Designing a nanobody against a Bosea HicB family protein

This site on a HicB family protein from an unclassified Bosea presents a mixed chemical surface. Strands and loops place hydrophobic side chains beside glycines with accessible backbone, while acidic and basic residues lie close by. A binder has to cover nonpolar surface without leaving polar groups cut off from water and unpaired.

Target sequence: MQFVAVIEKEPRSLYGGWFPDVPGAISVGTTLDECVASARSSLLAWAVDALAQGERLPSARALQEIQADRDVKAARKRGAVFVAVPLKLWG

Starting nanobody (VHH): QVQLQESGGGLVQAGGSLRLSCAASGTDFDIPYMGWYRQAPGKEREFVAAIFWSGRTYYADSVKGRFTISRDNAKNTVYLQMNSLKPEDTAVYYCAVITGHILSPRGPDYWGQGTQVTVSS

A model of the two together, with the target as the first chain:
């Protein structure tokens, strides 16, 4: 299953990322690649914690679906990069 | 090295309001995620609220509708407006720089010293 991350940066900031469908997972990086790696780690950590507490994982929406969200539209106008981040719970 | 200075805590009656502030220093960049965690006596530290530099906000379910987080990027300062306070909101509130999972058991990488909020019944 894959969740879309929204990754943004302004000239004075580090890269910051968030998941429209996973509010508890965020990411930070000095480069885009580091921010994507952080997003993968944060998503996994969130999922492990949620399952350990007996919760179900939320549904993962496709990029096409999340682009209707007001916050996602605003991020796109600011030049956000959209990344599909796989969630793998075992090898 | 980022330094965080909290202020605004105190004693208030149930139903009252407080506004916490946290000034960040020691950095030349806008910190992507800042927020607030709290720890009540005998309990684990829990997430309260976080804010992204663009203004996007996150709240724990227990505070939604009552607390509002905001930031002033020019001052590198975040605020927590706490309304309709309840005795169960009594805790030490910590300002934090957040770099990963908001609900992580380890919490954020950088903490302030904390400010006490006490809500009497």
């Amino acid at each position: 299953m894959q969740f879309v991350a929204v990754i943004e940066k302004e000239p004075r900031s580090l890269y910051g990322g968030w998941f429209p469908d996973v509010p508890g997972a965020i990411s930070v990086g000095t480069t885009l690649d580091e921010c994507v790696a952080s997003a993968r780690s944060s998503l996994l950590a969130w999922a492990v914690d949620a399952l350990a507490q007996g919760e179900r994982l939320p549904s993962a929406r496709a990029l096409q679906e999340i682009q209707a969200d007001r916050d996602v539209k605003a991020a796109r106008k600011r030049g956000a990069v959209f990344v599909a981040v796989p969630l793998k719970l075992w090898g | 090295q980022v330094q965080l200075q909290e202020s605004g805590g105190g004693l208030v009656q149930a139903g009252g309001s407080l506004r916490l502030s946290c000034a960040a220093s020691g950095t030349d960049f806008d910190i992507p995620y800042m927020g607030w965690y709290r720890q009540a006596p005998g309990k684990e530290r829990e997430f309260v609220a976080a804010i992204f530099w663009s203004g996007r906000t996150y709240y724990a379910d227990s505070v939604k509708g009552r607390f509002t987080i905001s930031r002033d990027n020019a001052k590198n300062t975040v605020y927590l407006q706490m309304n309709s306070l309840k005795p169960e909101d009594t805790a030490v509130y910590y300002c934090a720089v957040i770099t990963g999972h908001i609900l992580s058991p380890r919490g954020p990488d950088y903490w302030g010293q904390g400010t006490q909020v006490t809500v009497s019944s």

All structures and binding effects here come from computation rather than measurement. Numbering is sequential along each chain, not by an antibody scheme. Every swap is in the binder, and each trial is compared with the baseline, the best design so far.

In trial 1, the predicted binding call for Asp30Ile/His101Asn is a gain. In CDR1, Ile30 gives up aspartate's salt bridge to target Arg12, keeps the backbone hydrogen bond, and lies against Arg12 and Ser13. In CDR3, His101 hydrogen-bonds to target Gly24 and Asp49 and rests on Ala45 and Trp46, whereas Asn101 only grazes this patch. Binder Trp53 and Ile98 also lose some packing. Covering the Arg12 loop may outweigh these losses, though neither swap is tested alone. Both enter the baseline.

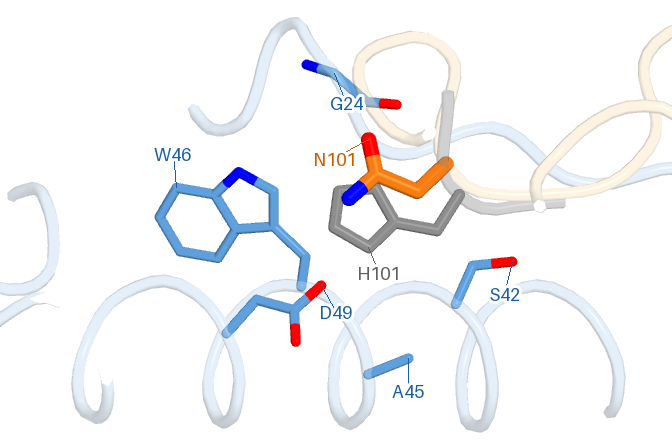
His101Asn near target Gly24, Ala45, Trp46 and Asp49, with the old side chain gray, the new one orange and target residues blue. Each close-up shows one of several predicted models, with close polar atoms joined by dashes; the description keeps to bonds found in a majority of the models.

Under the Tyr33Leu/Trp53Arg variant of trial 2, interaction is predicted to be strongly disfavoured. In the baseline, Tyr33 of CDR1 hydrogen-bonds to the backbone of target Gly17 and leans on Ile26, while Trp53 of CDR2 spans target Glu8, Lys9 and Glu10. The variant cannot be placed reliably, so its contacts are unknown. Arginine might seem suited to the glutamates, but losing both aromatic rings probably removes too much fitted surface.

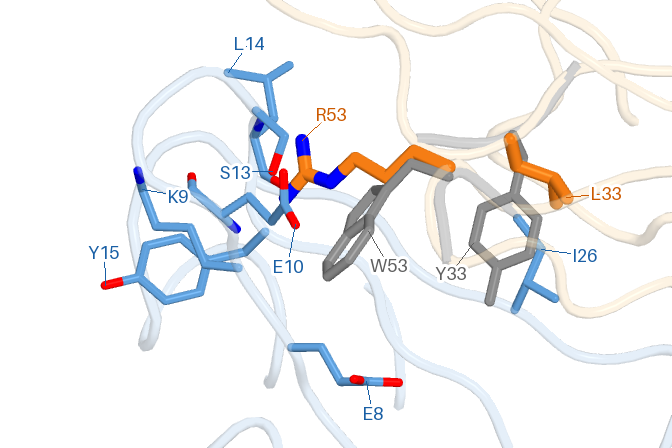
Trp53Arg and Tyr33Leu laid onto the earlier design's pose, near target Glu8, Lys9, Glu10 and Ile26.

If the binder is edited by Tyr58Gly/Leu103Phe, as in trial 3, it is expected to bind far less strongly. Glycine removes the CDR2 ring that sits on target Pro23. In CDR3, Phe103 meets target Gly24 more fully than leucine does, and binder Tyr33, Ile98 and Asn101 gain packing. These additions do not rescue the design, which suggests that the tyrosine's contact matters or that glycine loosens CDR2.

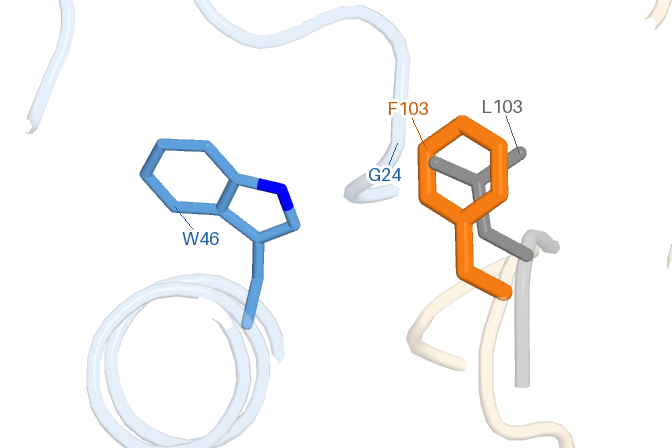
Leu103Phe beside target Gly24 and Trp46.

In trial 4, the computed call for Phe52Ser/Arg56Lys is a large loss. Both positions are in CDR2. Phe52 covers target Glu8, Gly16 and Trp18, and Arg56 lies along Trp18 while forming a salt bridge with target Asp71. No dependable pose emerges for the variant. Lysine retains the charge, so the likelier cause is serine's inability to fill the space over a target glycine.

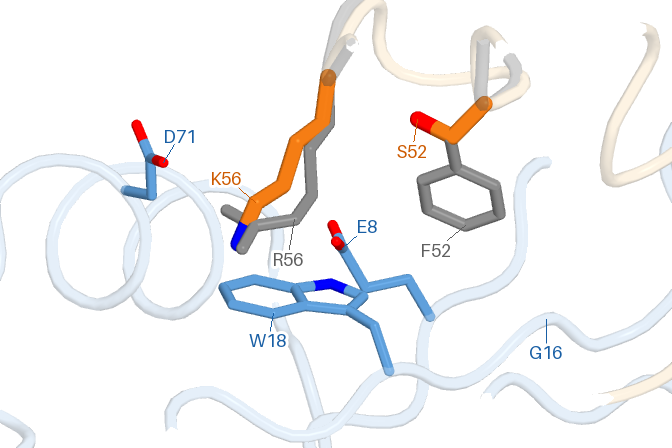
Phe52Ser and Arg56Lys laid onto the earlier design's pose, with target Glu8, Gly16, Trp18 and Asp71.

Under Ile98Leu/Leu103Asn in trial 5, the modelled interaction is favoured. Neither CDR3 side chain does much directly: Leu98 skims target Ile26 and Val28 as isoleucine does, and Asn103 loses a faint contact with target Gly24. Elsewhere, binder Gly100 gains a backbone hydrogen bond with target Ile26, Ile30 gains one to target Ser13, and Asn101 settles against target Trp46. The benefit may therefore come from a better-seated loop. Both swaps are carried forward.

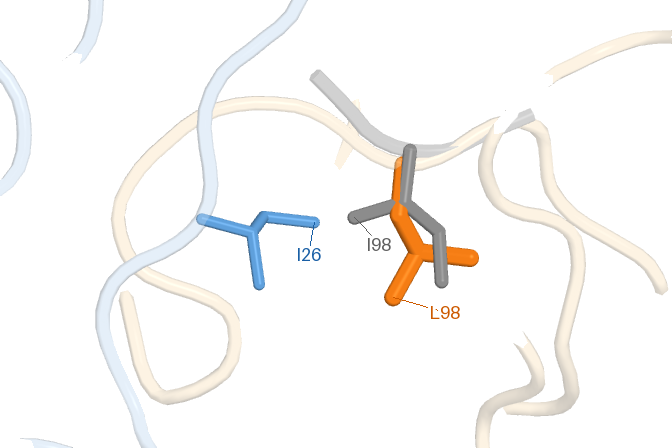
Ile98Leu next to target Ile26.

Edited by Pro32Ser/Gly100Met in trial 6, the binder is predicted to bind about as strongly. Ser32 in CDR1 trades proline's packing against target Leu14 and Val28 for a hydrogen bond to the Tyr15 backbone. Met100 loses the backbone bond with target Ile26. Binder Asn101 leaves target Trp46 and its hydrogen bond to Asp49, bonding instead to the backbones of Ile26 and Ser42. The exchanges appear to cancel, and the baseline stays.

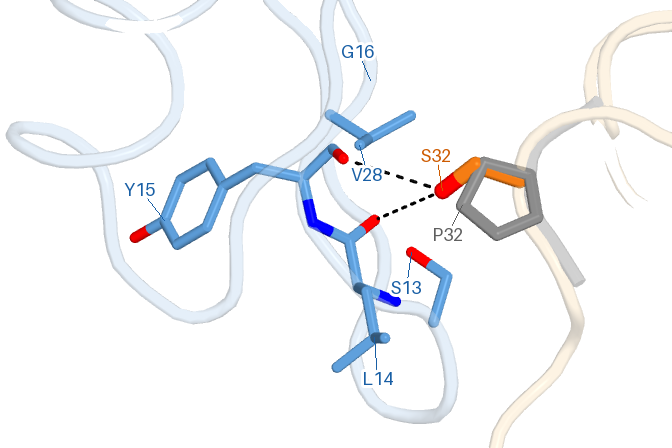
Pro32Ser among target Leu14, Tyr15 and Val28.

In trial 7, the predicted call for Asp28Trp/Gly100Tyr is a large loss. Asp28 in CDR1 only brushes target Arg12, and Trp28 finds no lasting partner. Tyr100 forfeits the backbone bond with target Ile26 for glancing contacts, and binder Asn101 loses target Trp46 and Asp49. Unlike in the methionine variant, no replacement hydrogen bonds appear, which may explain the difference.

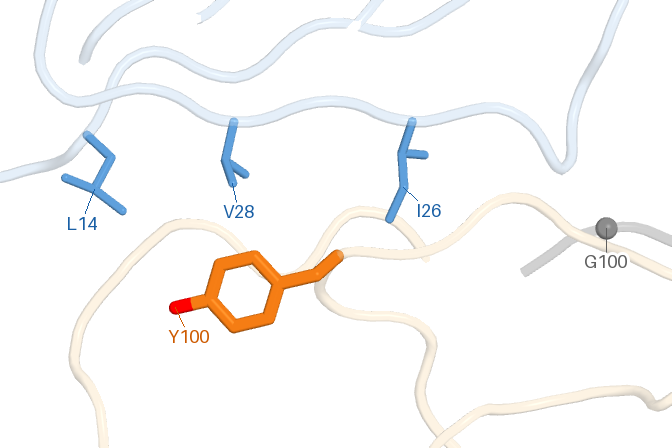
Gly100Tyr near target Leu14, Ile26 and Val28, with the old binder laid onto the new pose.

Under Tyr33His/Leu98Phe in trial 8, the computed interaction is essentially unaffected. His33 stays against target Ile26 but lacks tyrosine's bond to Gly17 and its contact with Val28. Phe98 presses on Ile26 too, and binder Pro32 and Pro105 gain packing. The backbone bonds gained in trial 5 disappear, while Ile30 forms one with target Leu14. A smaller ring at position 33 seems tolerable when other contacts compensate. Neither swap is kept.

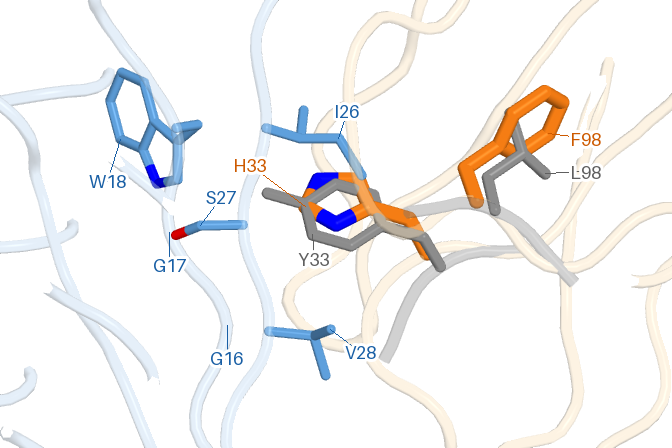
Tyr33His and Leu98Phe with target Gly17, Ile26 and Val28.

If the binder carries Tyr33Ala/Ile102Val, as in trial 9, it is expected to bind much less strongly. Baseline Ile102 in CDR3 pairs its backbone with target Gly24 and nestles against Gly24 and Ile26, so both swaps trim side chains that meet Ile26. The variant's placement is uncertain. Alanine is the more drastic cut, but valine's share of the loss cannot be separated.

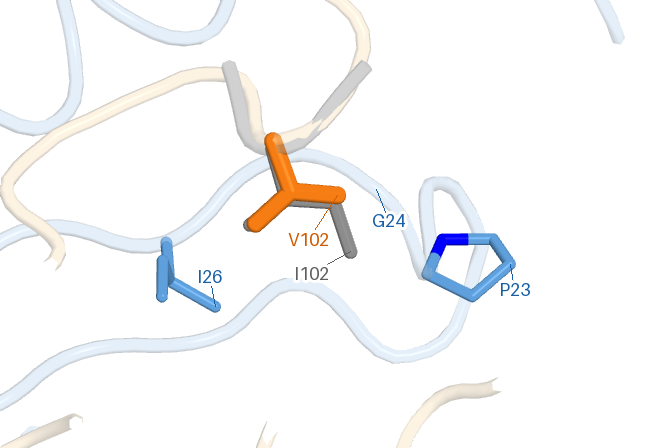
Ile102Val beside target Pro23, Gly24 and Ile26.

In trial 10, the modelled call for Tyr33Val/Ile102Trp is a large loss. Again there is no trustworthy pose. Valine lacks the hydroxyl that reaches target Gly17, and tryptophan may be too bulky for isoleucine's place by target Gly24 and Ile26. Leucine, alanine and valine at position 33 all accompany large losses while histidine does not, suggesting that a flat ring matters more there than hydrophobicity alone.

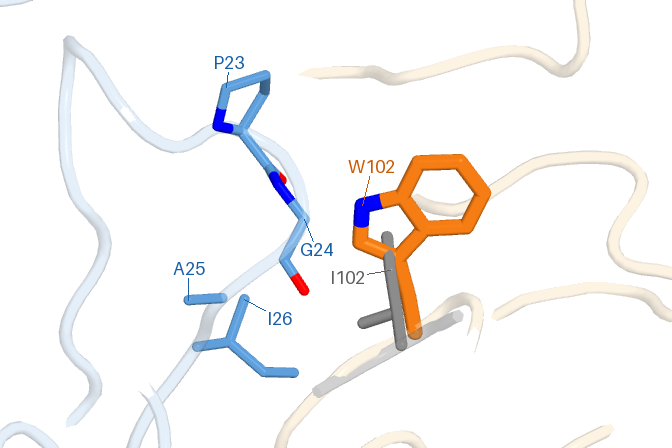
Ile102Trp with target Pro23, Gly24, Ala25 and Ile26.

Under Ser54Tyr/Gly100Ser in trial 11, interaction is predicted to be strongly disfavoured. Tyr54 in CDR2 lies against target Glu8 and Arg78, which serine hardly reaches. Ser100 loses the backbone bond with target Ile26, and binder Phe29 moves from target Leu14 to Ser13. Since methionine, tyrosine and even serine all lose that bond, it may depend on a conformation that glycine adopts most easily. Trial 6 shows that its loss alone need not decide the outcome.

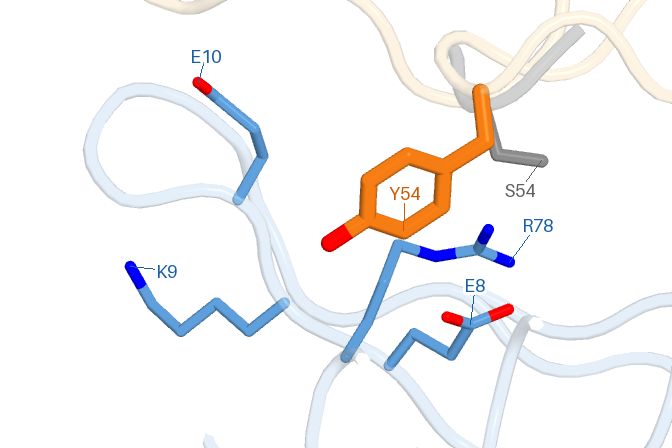
Ser54Tyr near target Glu8, Lys9, Glu10 and Arg78.

Edited by Asn101Thr/Ile102Tyr in trial 12, the binder is expected to bind far more weakly. Thr101 abandons asparagine's contacts with target Trp46 and Asp49 and merely grazes Ser38 and Ser42. Tyr102 still touches target Gly24 but loses the backbone bond there and the packing against Ile26. Binder Gly100 also loses its bond. Although Leu98 gains contact with Ile26, this stretch of CDR3 appears to come unseated.

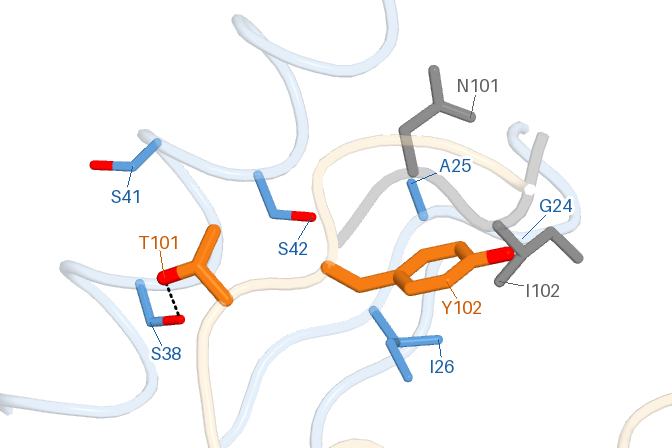
Asn101Thr and Ile102Tyr near target Gly24, Ile26, Ser38 and Ser42, with the old binder laid onto the new pose.

In trial 13, the computed call for Arg56Lys/Ile102Ser is a large loss. Lys56 preserves both the contact with target Trp18 and the salt bridge to Asp71, whereas Ser102 holds nothing steadily. The pose shifts, and despite new packing by binder Leu98 and Pro105, Thr99, Gly100 and Asn101 all lose contacts. This points toward the small polar residue at position 102 as the likelier cause.

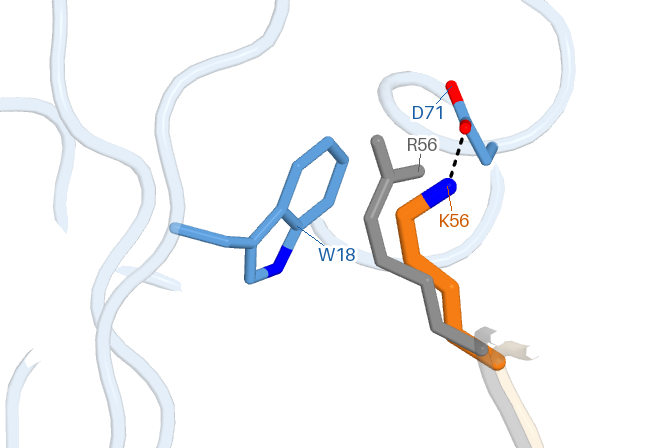
Arg56Lys with target Trp18 and Asp71.

Under Pro32Ser/Ile102Thr in trial 14, the modelled interaction is heavily disfavoured. Ser32 only skims target Leu14, Tyr15 and Val28, and Thr102 loses hold of target Gly24 and Ile26. Hydrogen bonds from binder Ile30, Gly100 and Asn101 go too. Pro32Ser is tolerated in trial 6, albeit with a different partner, so suspicion falls on threonine, which is branched like isoleucine but shorter and more polar.

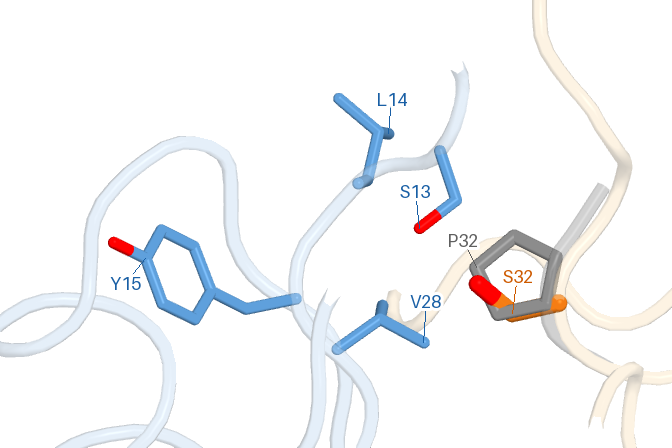
Pro32Ser near target Ser13, Leu14, Tyr15 and Val28.

If the binder is edited by Thr99Ser/Pro108Ala, as in trial 15, it is predicted to bind more strongly. Ser99 exchanges threonine's packing against target Val28 for light touches along Ile26 to Val28 and at Ser38 and Ser42. Position 108 has no stable target contact before or after. The contacts do not explain the gain, though the swaps might ease strain in CDR3. Both join the baseline.

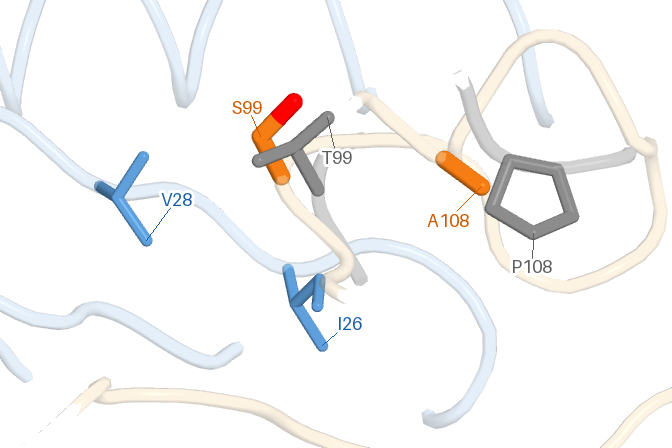
Thr99Ser and Pro108Ala, shown with target Ile26 and Val28.

In trial 16, the predicted call for Phe29Tyr/Arg56Trp is a loss. Tyr29 in CDR1 rests on target Leu14 as phenylalanine does. Trp56 covers target Trp18, Pro23 and Asp71 but cannot form arginine's salt bridge. Wider nonpolar contact plausibly fails to repay the cost of leaving that carboxylate without its partner. The baseline stays.

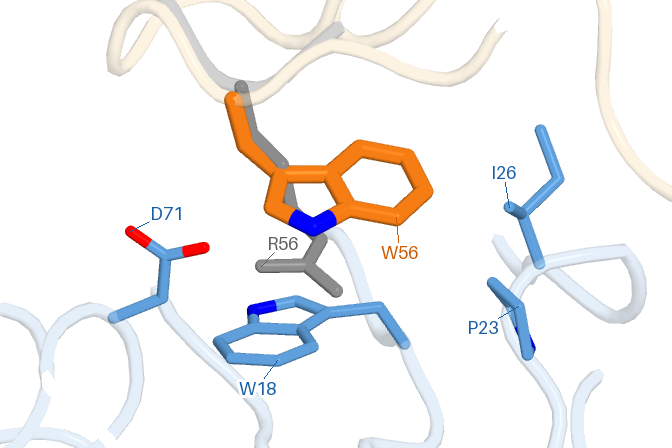
Arg56Trp among target Trp18, Pro23, Ile26 and Asp71.

The best design overall comes from trial 15. It carries Asp30Ile/Ile98Leu/Thr99Ser/His101Asn/Leu103Asn/Pro108Ala, has a confidently modelled interface, and is predicted to bind far better than the starting nanobody.

Final sequence: QVQLQESGGGLVQAGGSLRLSCAASGTDFIIPYMGWYRQAPGKEREFVAAIFWSGRTYYADSVKGRFTISRDNAKNTVYLQMNSLKPEDTAVYYCAVLSGNINSPRGADYWGQGTQVTVSS

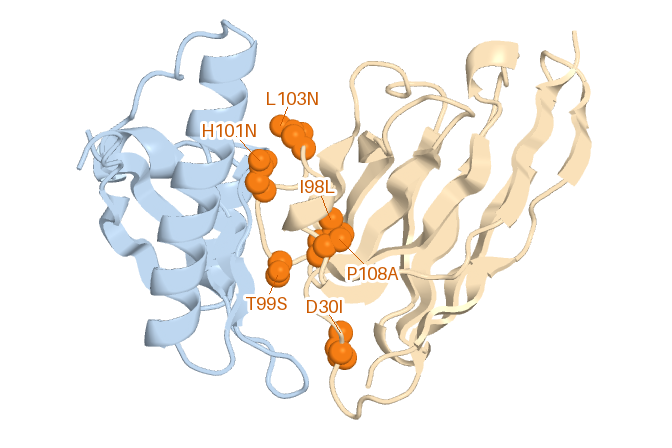
The whole final complex, with the target pale blue, the binder pale orange and side chains that differ from the start as orange spheres.

Because swaps come in pairs, the preferences of single positions remain inferences. The predictions favour surrounding target Ile26 with a ring at binder position 33, where tyrosine also bonds to target Gly17, and isoleucine at 102, where every replacement tried accompanies a large loss. In CDR2 they favour the aromatics Phe52 over target Gly16 and Trp18, Trp53 along Glu8 to Glu10, and Tyr58 on Pro23, plus a positive charge at 56 facing target Asp71. In CDR1, nonpolar Phe29, Ile30 and Pro32 cover the target's Arg12 to Leu14 loop.

In CDR3 the predictions favour Gly100, with Asn101 against target Trp46 and Asp49, supported by Leu98, Ser99, Asn103 and Ala108, which make little direct contact. They argue against aliphatic residues at 33, smaller, polar or aromatic residues at 102, stripping the rings from CDR2, and adding bulk at the cost of hydrogen bonds or a salt bridge that nothing replaces.